Stepwise editing of an antibody Fv against a GTA-gp10 family protein

The target was a GTA-gp10 family protein from Dethiosulfovibrionaceae, possibly a single domain of it: MEIKLNGKEYAVRYPINSIRLLERQLGRSVFGIFKDIETGNVSFDLMVSVIWAGIIHSNHALTVEAVSQWLEAVHNIAEVFAGCAREFSEACTSRLGVSDKESEPEKN

The starting Fv, with its heavy chain (HC) and light chain (LC) each numbered sequentially, was: VH: EVQLVESGGGLVQPGGSLRLSCAASGLKFRYFATSWVRQAPGKGLEWVSVFYDEDNINNADSVKGRFTISRDNSKNTLYLQMNSLRAEDTAVYYCARHRGFFSADVWGQGTTVTVSS VL: DIQMTQSPSSLSASVGDRVTITCRASQSSYTFVNWYQQKPGKAPKLLIYATSYLGSGVPSRFSGSGSGTDFTLTISSLQPEDFAIYYCQEYNFFNAQITFGPGTKVDIK

A model of the two together, with the target as the first chain:
Amino acid sequence: MEIKLNGKEYAVRYPINSIRLLERQLGRSVFGIFKDIETGNVSFDLMVSVIWAGIIHSNHALTVEAVSQWLEAVHNIAEVFAGCAREFSEACTSRLGVSDKESEPEKN
Amino acid sequence: EVQLVESGGGLVQPGGSLRLSCAASGLKFRYFATSWVRQAPGKGLEWVSVFYDEDNINNADSVKGRFTISRDNSKNTLYLQMNSLRAEDTAVYYCARHRGFFSADVWGQGTTVTVSS
Amino acid sequence: DIQMTQSPSSLSASVGDRVTITCRASQSSYTFVNWYQQKPGKAPKLLIYATSYLGSGVPSRFSGSGSGTDFTLTISSLQPEDFAIYYCQEYNFFNAQITFGPGTKVDIK
């Protein structure tokens, strides 16, 4: 899926490197981040960081601060975040063994 | 392949107790919010209780102090202990798995609780 | 308690009609709505999540929109299988309570 920020369309993706950068940005494990998103325990820092991580694959120079400024102009930040959170949750489900399958790892 | 199966419903007198169970297959509860949602005959949907994790549980005011939600992640099963039952608790009780933003994307077929003398 | 409203409470429409159902949430900031369809004797089915995203396998004739407190479910061309009751459900990022609207019954004329 795509989002529009600062007049530009960004494809939203969460390759392994983007997930790693998200963990570093928040100082938290991906499993903790995933759980907070899925249970609705969302902060502004989480929201902005997840959006940022979803688009940095296209431009590694993007900063959380720049994305935060661009979000000031967004009419419905909640909808932008919901789209990113869905892509992130799908990436976690497929890549990290957090899935509907019985063989997923037990962490947390 | 993904399925939620509720059980434990039945006929009970006012003041009685029931314990509902919801067994999941093809999905894991551990990483998701899970809830009980009820529907009285001819009425709308009413959430009853939501299990986020062991430290974060939310109950509707109408059942607070009477109903207790719990979850056993190792058994992939959600529970609702219902005590001090009243006629107004008569409903079909659905188990639901929530994805992000509390979108309930998987529902069971429900179990019926009837409270009458 | 958070109170939601839905309008209309019921409607009748012909196959092919455009149908619009509205939902008013009790909170305005960082709020979105999920929409569910329920057919008689069946469990609810997710149609729309996070205001405007289609649920898995949902036909494209369904769409959602809205912001603030006012949200809309639209069926662009009503089909016979769309006879059901439609529920909205409010969610707010900072007040994670689950609340359902009272429902809108759609009858095919």

Binding was never measured; every structure and effect described here was computed.

The first step paired HC Gly100→Ser with LC Ser29→Val, and predicted affinity stood above that of the starting design. In CDR-H3, the serine kept glycine's backbone hydrogen bond to target Glu38 and added a contact with target Ile37. LC position 29 made no lasting contact as either residue. Elsewhere, LC Phe93 reached target Met47, while HC Leu27 lost its backbone bond to target Asp100. The serine offered the more direct explanation, but neither edit was tested alone. This design became the reference. (Below, residues without HC or LC belong to the target.)

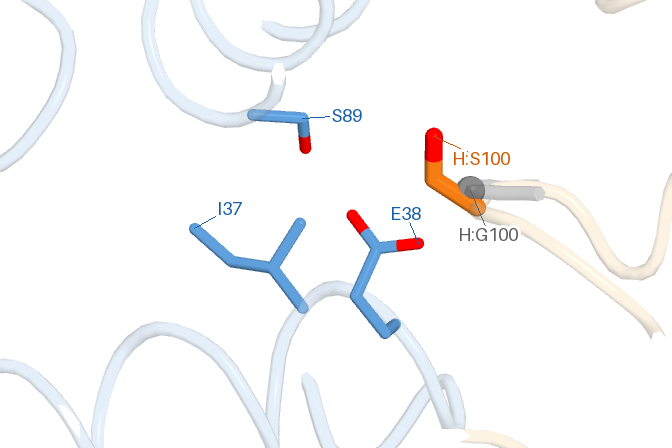
HC Gly100→Ser near Ile37, Glu38 and Ser89, with the old residue in gray, the new one in orange and target residues in blue. In every panel, a dashed line is a polar contact in that particular model; the description keeps to bonds found in a majority of the models.

With HC Tyr31→Ser, HC Asp53→Gln, HC Arg97→Gly and HC Phe101→Ile, predicted affinity fell steeply. The variant could not be placed reliably on the target. In the reference, HC Tyr31 lay against Phe31, Phe34 and Val98, HC Phe101 touched Ala82, and HC Asp53 and HC Arg97 formed salt bridges with Lys35 and Asp100, respectively. Giving up hydrophobic bulk and both charge pairs together was probably too costly. The edits were discarded.

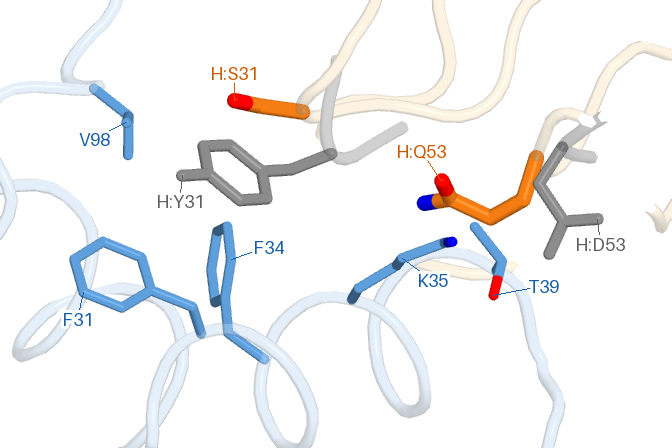
HC Tyr31→Ser and HC Asp53→Gln, laid onto the reference pose beside Phe31, Phe34, Lys35 and Val98.

With HC Arg99→Tyr and LC Phe32→Met applied, binding was predicted to be greatly reduced. No dependable binding mode emerged. HC Arg99 had formed a salt bridge with Glu38, which neutral tyrosine cannot do, and LC Phe32 had covered Ala78, Glu79 and Ala82. Either change might have been responsible, and neither was kept.

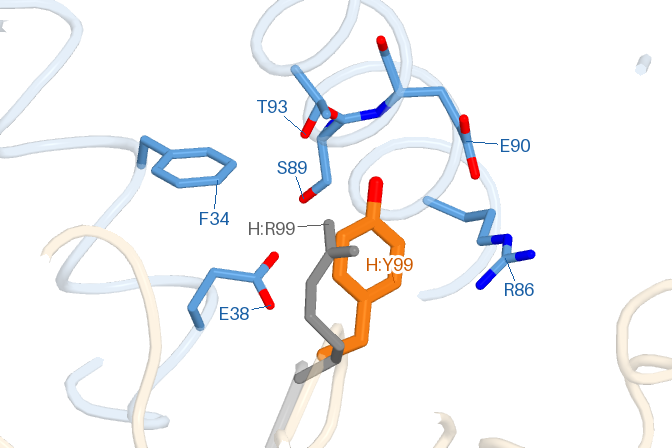
HC Arg99→Tyr among Glu38, Arg86, Ser89, Glu90 and Thr93.

When HC Phe102→Ala, LC Tyr30→Glu, LC Tyr49→Phe and LC Tyr53→Lys were made, modelled binding was much poorer. The pose became uncertain, and the reference stood. HC Phe102 had rested on Thr39 and Gly40, and LC Tyr30 on Phe44 and Ala78. LC Tyr49 and LC Tyr53 had both leaned on Arg86, the former also hydrogen-bonding to it. The edits removed that hydroxyl and introduced a lysine near the arginine and a carboxylate near a nonpolar patch, all plausible liabilities.

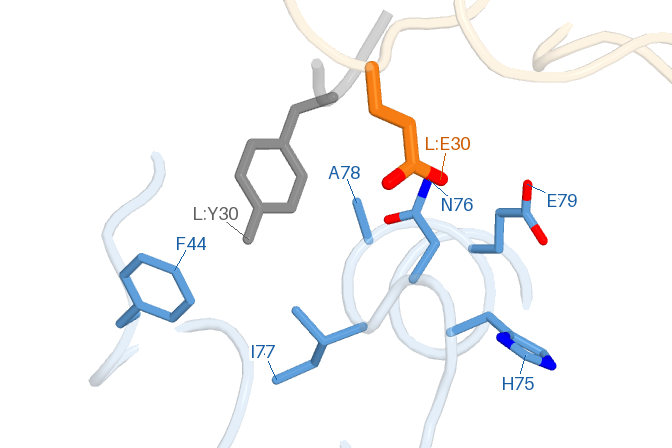
LC Tyr30→Glu, superimposed on the reference pose near Phe44, Ile77 and Ala78.

Predicted affinity after LC Phe32→Arg alone stood far below that of the reference. No credible complex was obtained, and the edit was dropped. The CDR-L1 ring had lain across Ala78, Glu79 and Ala82. Although Glu79 might seem to invite a positive charge, the result suggested that the two alanines make this a poor place to bury one.

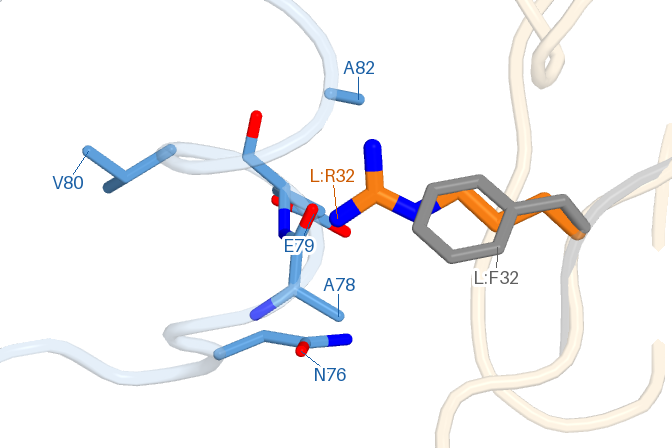
LC Phe32→Arg, laid onto the reference pose beside Ala78, Glu79 and Ala82.

With HC Phe32→Arg, the computed affinity for the target fell. This CDR-H1 phenylalanine had contacted Phe34 and Glu38, whereas the arginine variant had no trustworthy pose. A neighbouring glutamate apparently could not compensate for the loss of nonpolar packing, so the phenylalanine stayed.

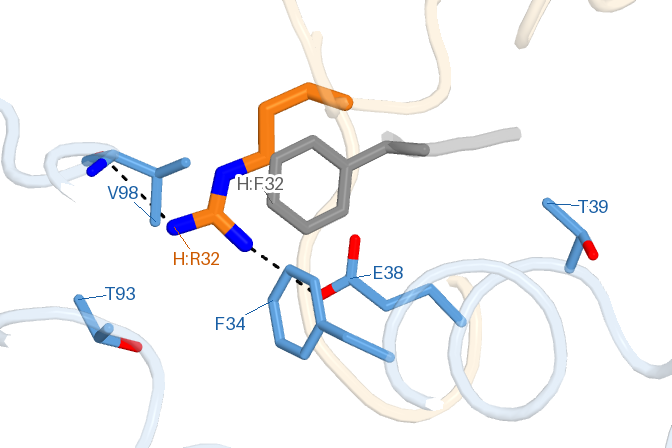
HC Phe32→Arg near Phe34, Glu38, Thr93 and Val98.

With HC Lys28→Leu, HC Arg99→Asn, HC Ser100→Arg and LC Tyr30→Phe applied, predicted binding was sharply reduced. The variant's position on the target was unresolved. HC Lys28 had no persistent contact to lose, and LC position 30 kept a ring suited to Phe44 and Ala78. Suspicion therefore fell on CDR-H3, where the salt bridge from HC Arg99 to Glu38 was forfeited and a long cation replaced the small serine beside Ile37. None of the edits was retained.

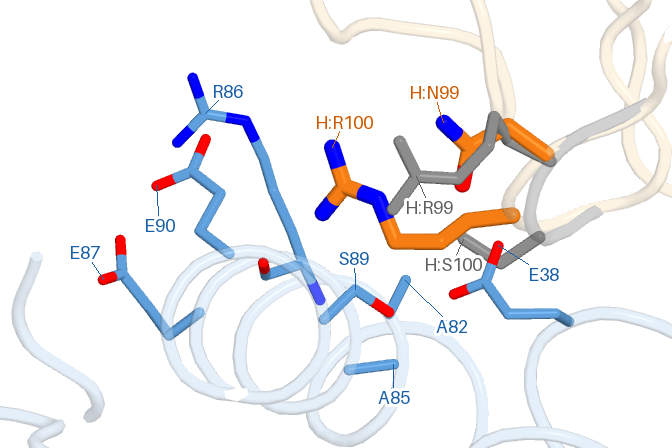
HC Ser100→Arg and HC Arg99→Asn, overlaid on the reference pose near Glu38, Arg86, Ser89 and Glu90.

When HC Gly26→Ser, HC Arg97→Lys, LC Phe32→Glu and LC Phe93→Tyr were made, binding was expected to be far poorer. No reliable pose was found, and the set was rejected. HC Gly26 had only grazed Ser99, Asp100 and Lys101, and lysine preserved the charge with which HC Arg97 met Asp100. The LC edits looked more disruptive, bringing an acid toward Glu79 and a hydroxyl toward the nonpolar Met47, Ala78 and Phe81, though their effects could not be separated.

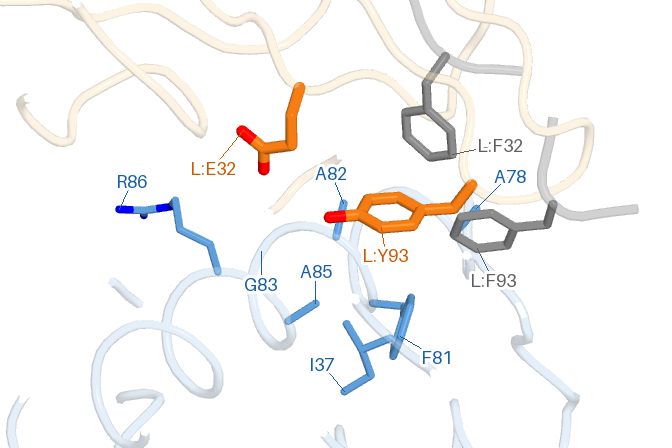
LC Phe93→Tyr and LC Phe32→Glu near Ile37, Ala78, Phe81 and Ala82.

Predicted affinity after LC Phe32→Leu stood above that of the reference. Leucine kept the contact with Ala78 but no longer reached Glu79 or Ala82, and LC Tyr30 lost Ala78. Meanwhile HC Ser100 gained a hydrogen bond to Glu38, HC Ala33 met Thr39, and LC Phe94 met Ser43. A compact, branched hydrophobe may have let the other loops seat better, which the longer methionine and the charged residues had shown no sign of doing. This became the reference.

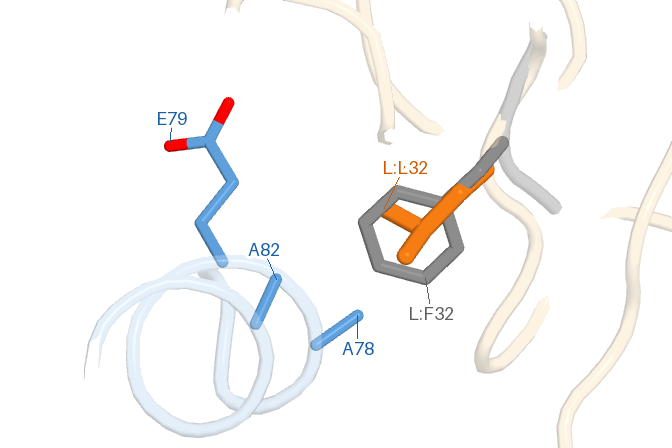
LC Phe32→Leu beside Ala78, Glu79 and Ala82.

With HC Tyr31→Leu, HC Ala33→Ser, HC Phe101→Leu and LC Phe93→Ile, predicted affinity rose. HC Leu31 retained Phe31, Phe34 and Val98 and added Leu96. HC Ser33 traded a contact with Thr39 for a hydrogen bond to the Glu38 backbone. HC Leu101 kept Ala82 and exchanged Ala85 for Ile37 and Phe81, while LC Ile93 held Ala78 but released Met47 and Phe81. HC Phe32 moved from Phe34 and Glu38 toward Thr93. Aliphatic side chains thus seemed able to serve these hydrophobic patches, although no single edit could be credited. All four entered the reference.

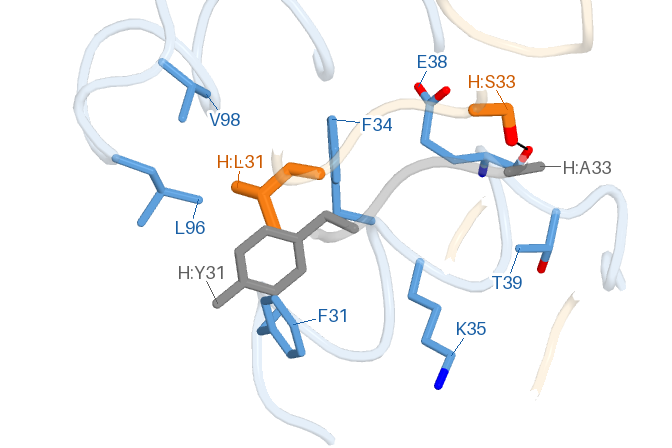
HC Tyr31→Leu and HC Ala33→Ser near Phe31, Phe34, Glu38, Leu96 and Val98.

With HC Gly26→Phe applied, modelled binding was reduced. The glycine had by now formed a backbone-to-backbone hydrogen bond with Lys101, while phenylalanine found no stable partner. The bond from HC Ser33 to Glu38 and the contact of HC Leu101 with Phe81 also disappeared, despite new hydrogen bonds to Leu96 and Thr93. The bulky ring probably fitted poorly beside the target's charged tail, and it was not kept.

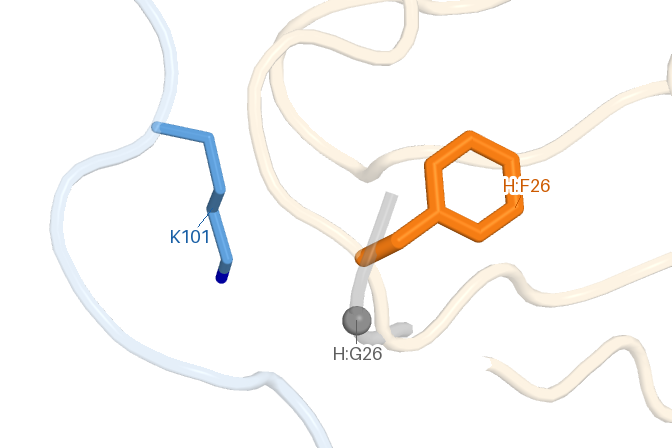
HC Gly26→Phe near Lys101.

When HC Gly26→Ser was made by itself, predicted binding was comparable. The bond to Lys101 gave way to one with Asp100, and HC Phe32 exchanged Val98 for Phe34. A small polar residue was evidently tolerated, suggesting that this edit had not driven the loss in the eighth step. The reference kept its glycine.

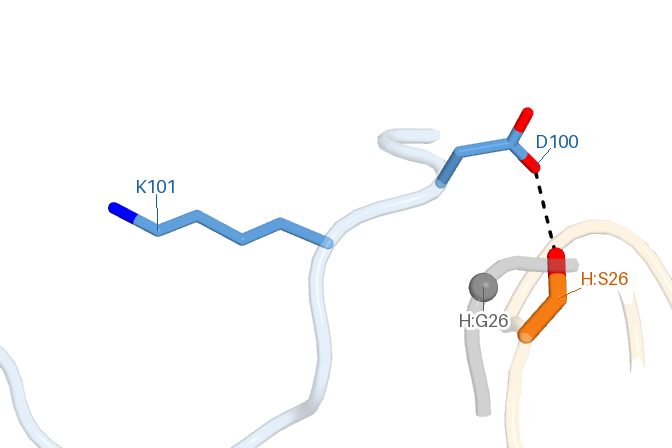
HC Gly26→Ser beside Asp100 and Lys101.

Computed affinity after HC Ser33→Asp, HC Arg99→Tyr, HC Ser100→Lys and LC Tyr53→Leu stood far below that of the reference. No convincing pose remained, and the edits were set aside. HC Ser33 had bonded to the Glu38 backbone, and HC Ser100 had bonded to Glu38 while touching Arg86, so the new aspartate and lysine each risked meeting a like charge. HC Arg99, though itself close to Arg86, had been paired with Asp100. LC Tyr53 had contacted Met1, Glu79 and Gly83, with a hydrogen bond to the Glu79 backbone that leucine's side chain cannot supply.

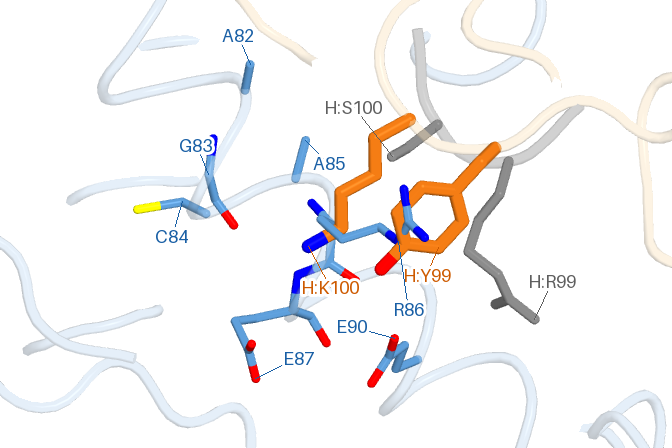
HC Arg99→Tyr and HC Ser100→Lys, laid onto the reference pose near Ala82, Arg86, Glu87 and Glu90.

With HC Phe102→Tyr, predicted affinity stayed about where it was. The phenylalanine had touched Thr39, the tyrosine made no consistent contact, and HC Arg99 picked up Glu90. The hydroxyl appeared to offer nothing here, and the reference was unchanged.

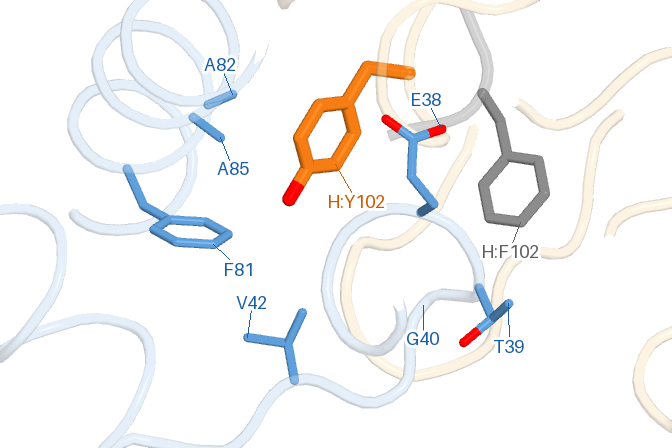
HC Phe102→Tyr near Glu38, Thr39, Gly40 and Val42.

With HC Ser103→Arg applied, binding was predicted to be enhanced. The serine had only brushed Arg86, and the arginine held no regular contact, so its own interactions did not explain the gain. The pose shifted, however. HC Arg99 regained its salt bridge with Glu38 and hydrogen-bonded to Thr93, HC Phe32 left Thr93 and Val98 for Glu38, and HC Leu31 lost Leu96. The benefit was probably indirect, and the edit was kept.

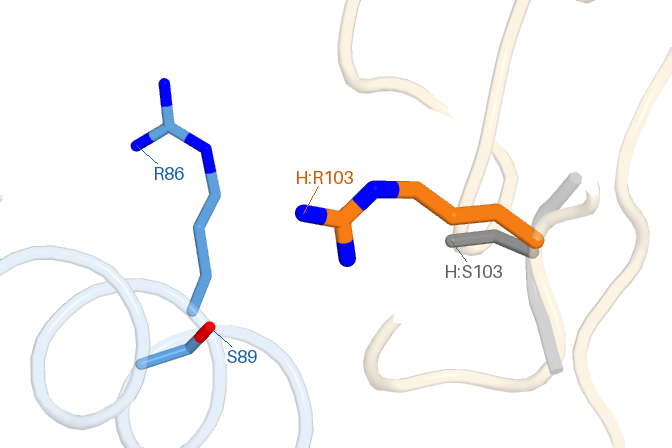
HC Ser103→Arg near Arg86 and Ser89.

This was the best design overall, predicted to bind far better than the start and with a confidently modelled interface. It carried HC Tyr31→Leu, HC Ala33→Ser, HC Gly100→Ser, HC Phe101→Leu, HC Ser103→Arg, LC Ser29→Val, LC Phe32→Leu and LC Phe93→Ile: VH: EVQLVESGGGLVQPGGSLRLSCAASGLKFRLFSTSWVRQAPGKGLEWVSVFYDEDNINNADSVKGRFTISRDNSKNTLYLQMNSLRAEDTAVYYCARHRSLFRADVWGQGTTVTVSS VL: DIQMTQSPSSLSASVGDRVTITCRASQSVYTLVNWYQQKPGKAPKLLIYATSYLGSGVPSRFSGSGSGTDFTLTISSLQPEDFAIYYCQEYNIFNAQITFGPGTKVDIK

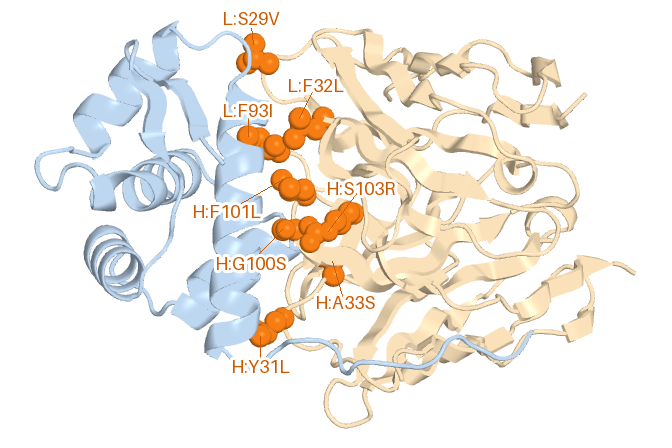
The whole final complex, with the target in pale blue, the binder in pale orange and side chains that differ from the start as orange spheres.

The predictions favored nonpolar side chains on the target's helices: HC Leu31 and HC Phe32 around Phe31 and Phe34, HC Leu101 on Ala82, LC Leu32 and LC Ile93 around Ala78 and Phe81, and the rings of LC Tyr30 and LC Phe94 around Phe44. The best design also paired HC Asp53 with Lys35, HC Arg97 with Asp100 and HC Arg99 with Glu38, held the small HC Ser100 against Glu38, and met Arg86 with LC Tyr49 and LC Tyr53. Support for these polar positions came from contacts and combined edits only. Arginine at HC position 103 helped, apparently by adjusting the pose. The predictions argued against arginine at position 32 of either chain and a bulky ring at HC position 26, and, less certainly, against removing the salt bridges or placing a long cation at HC position 100.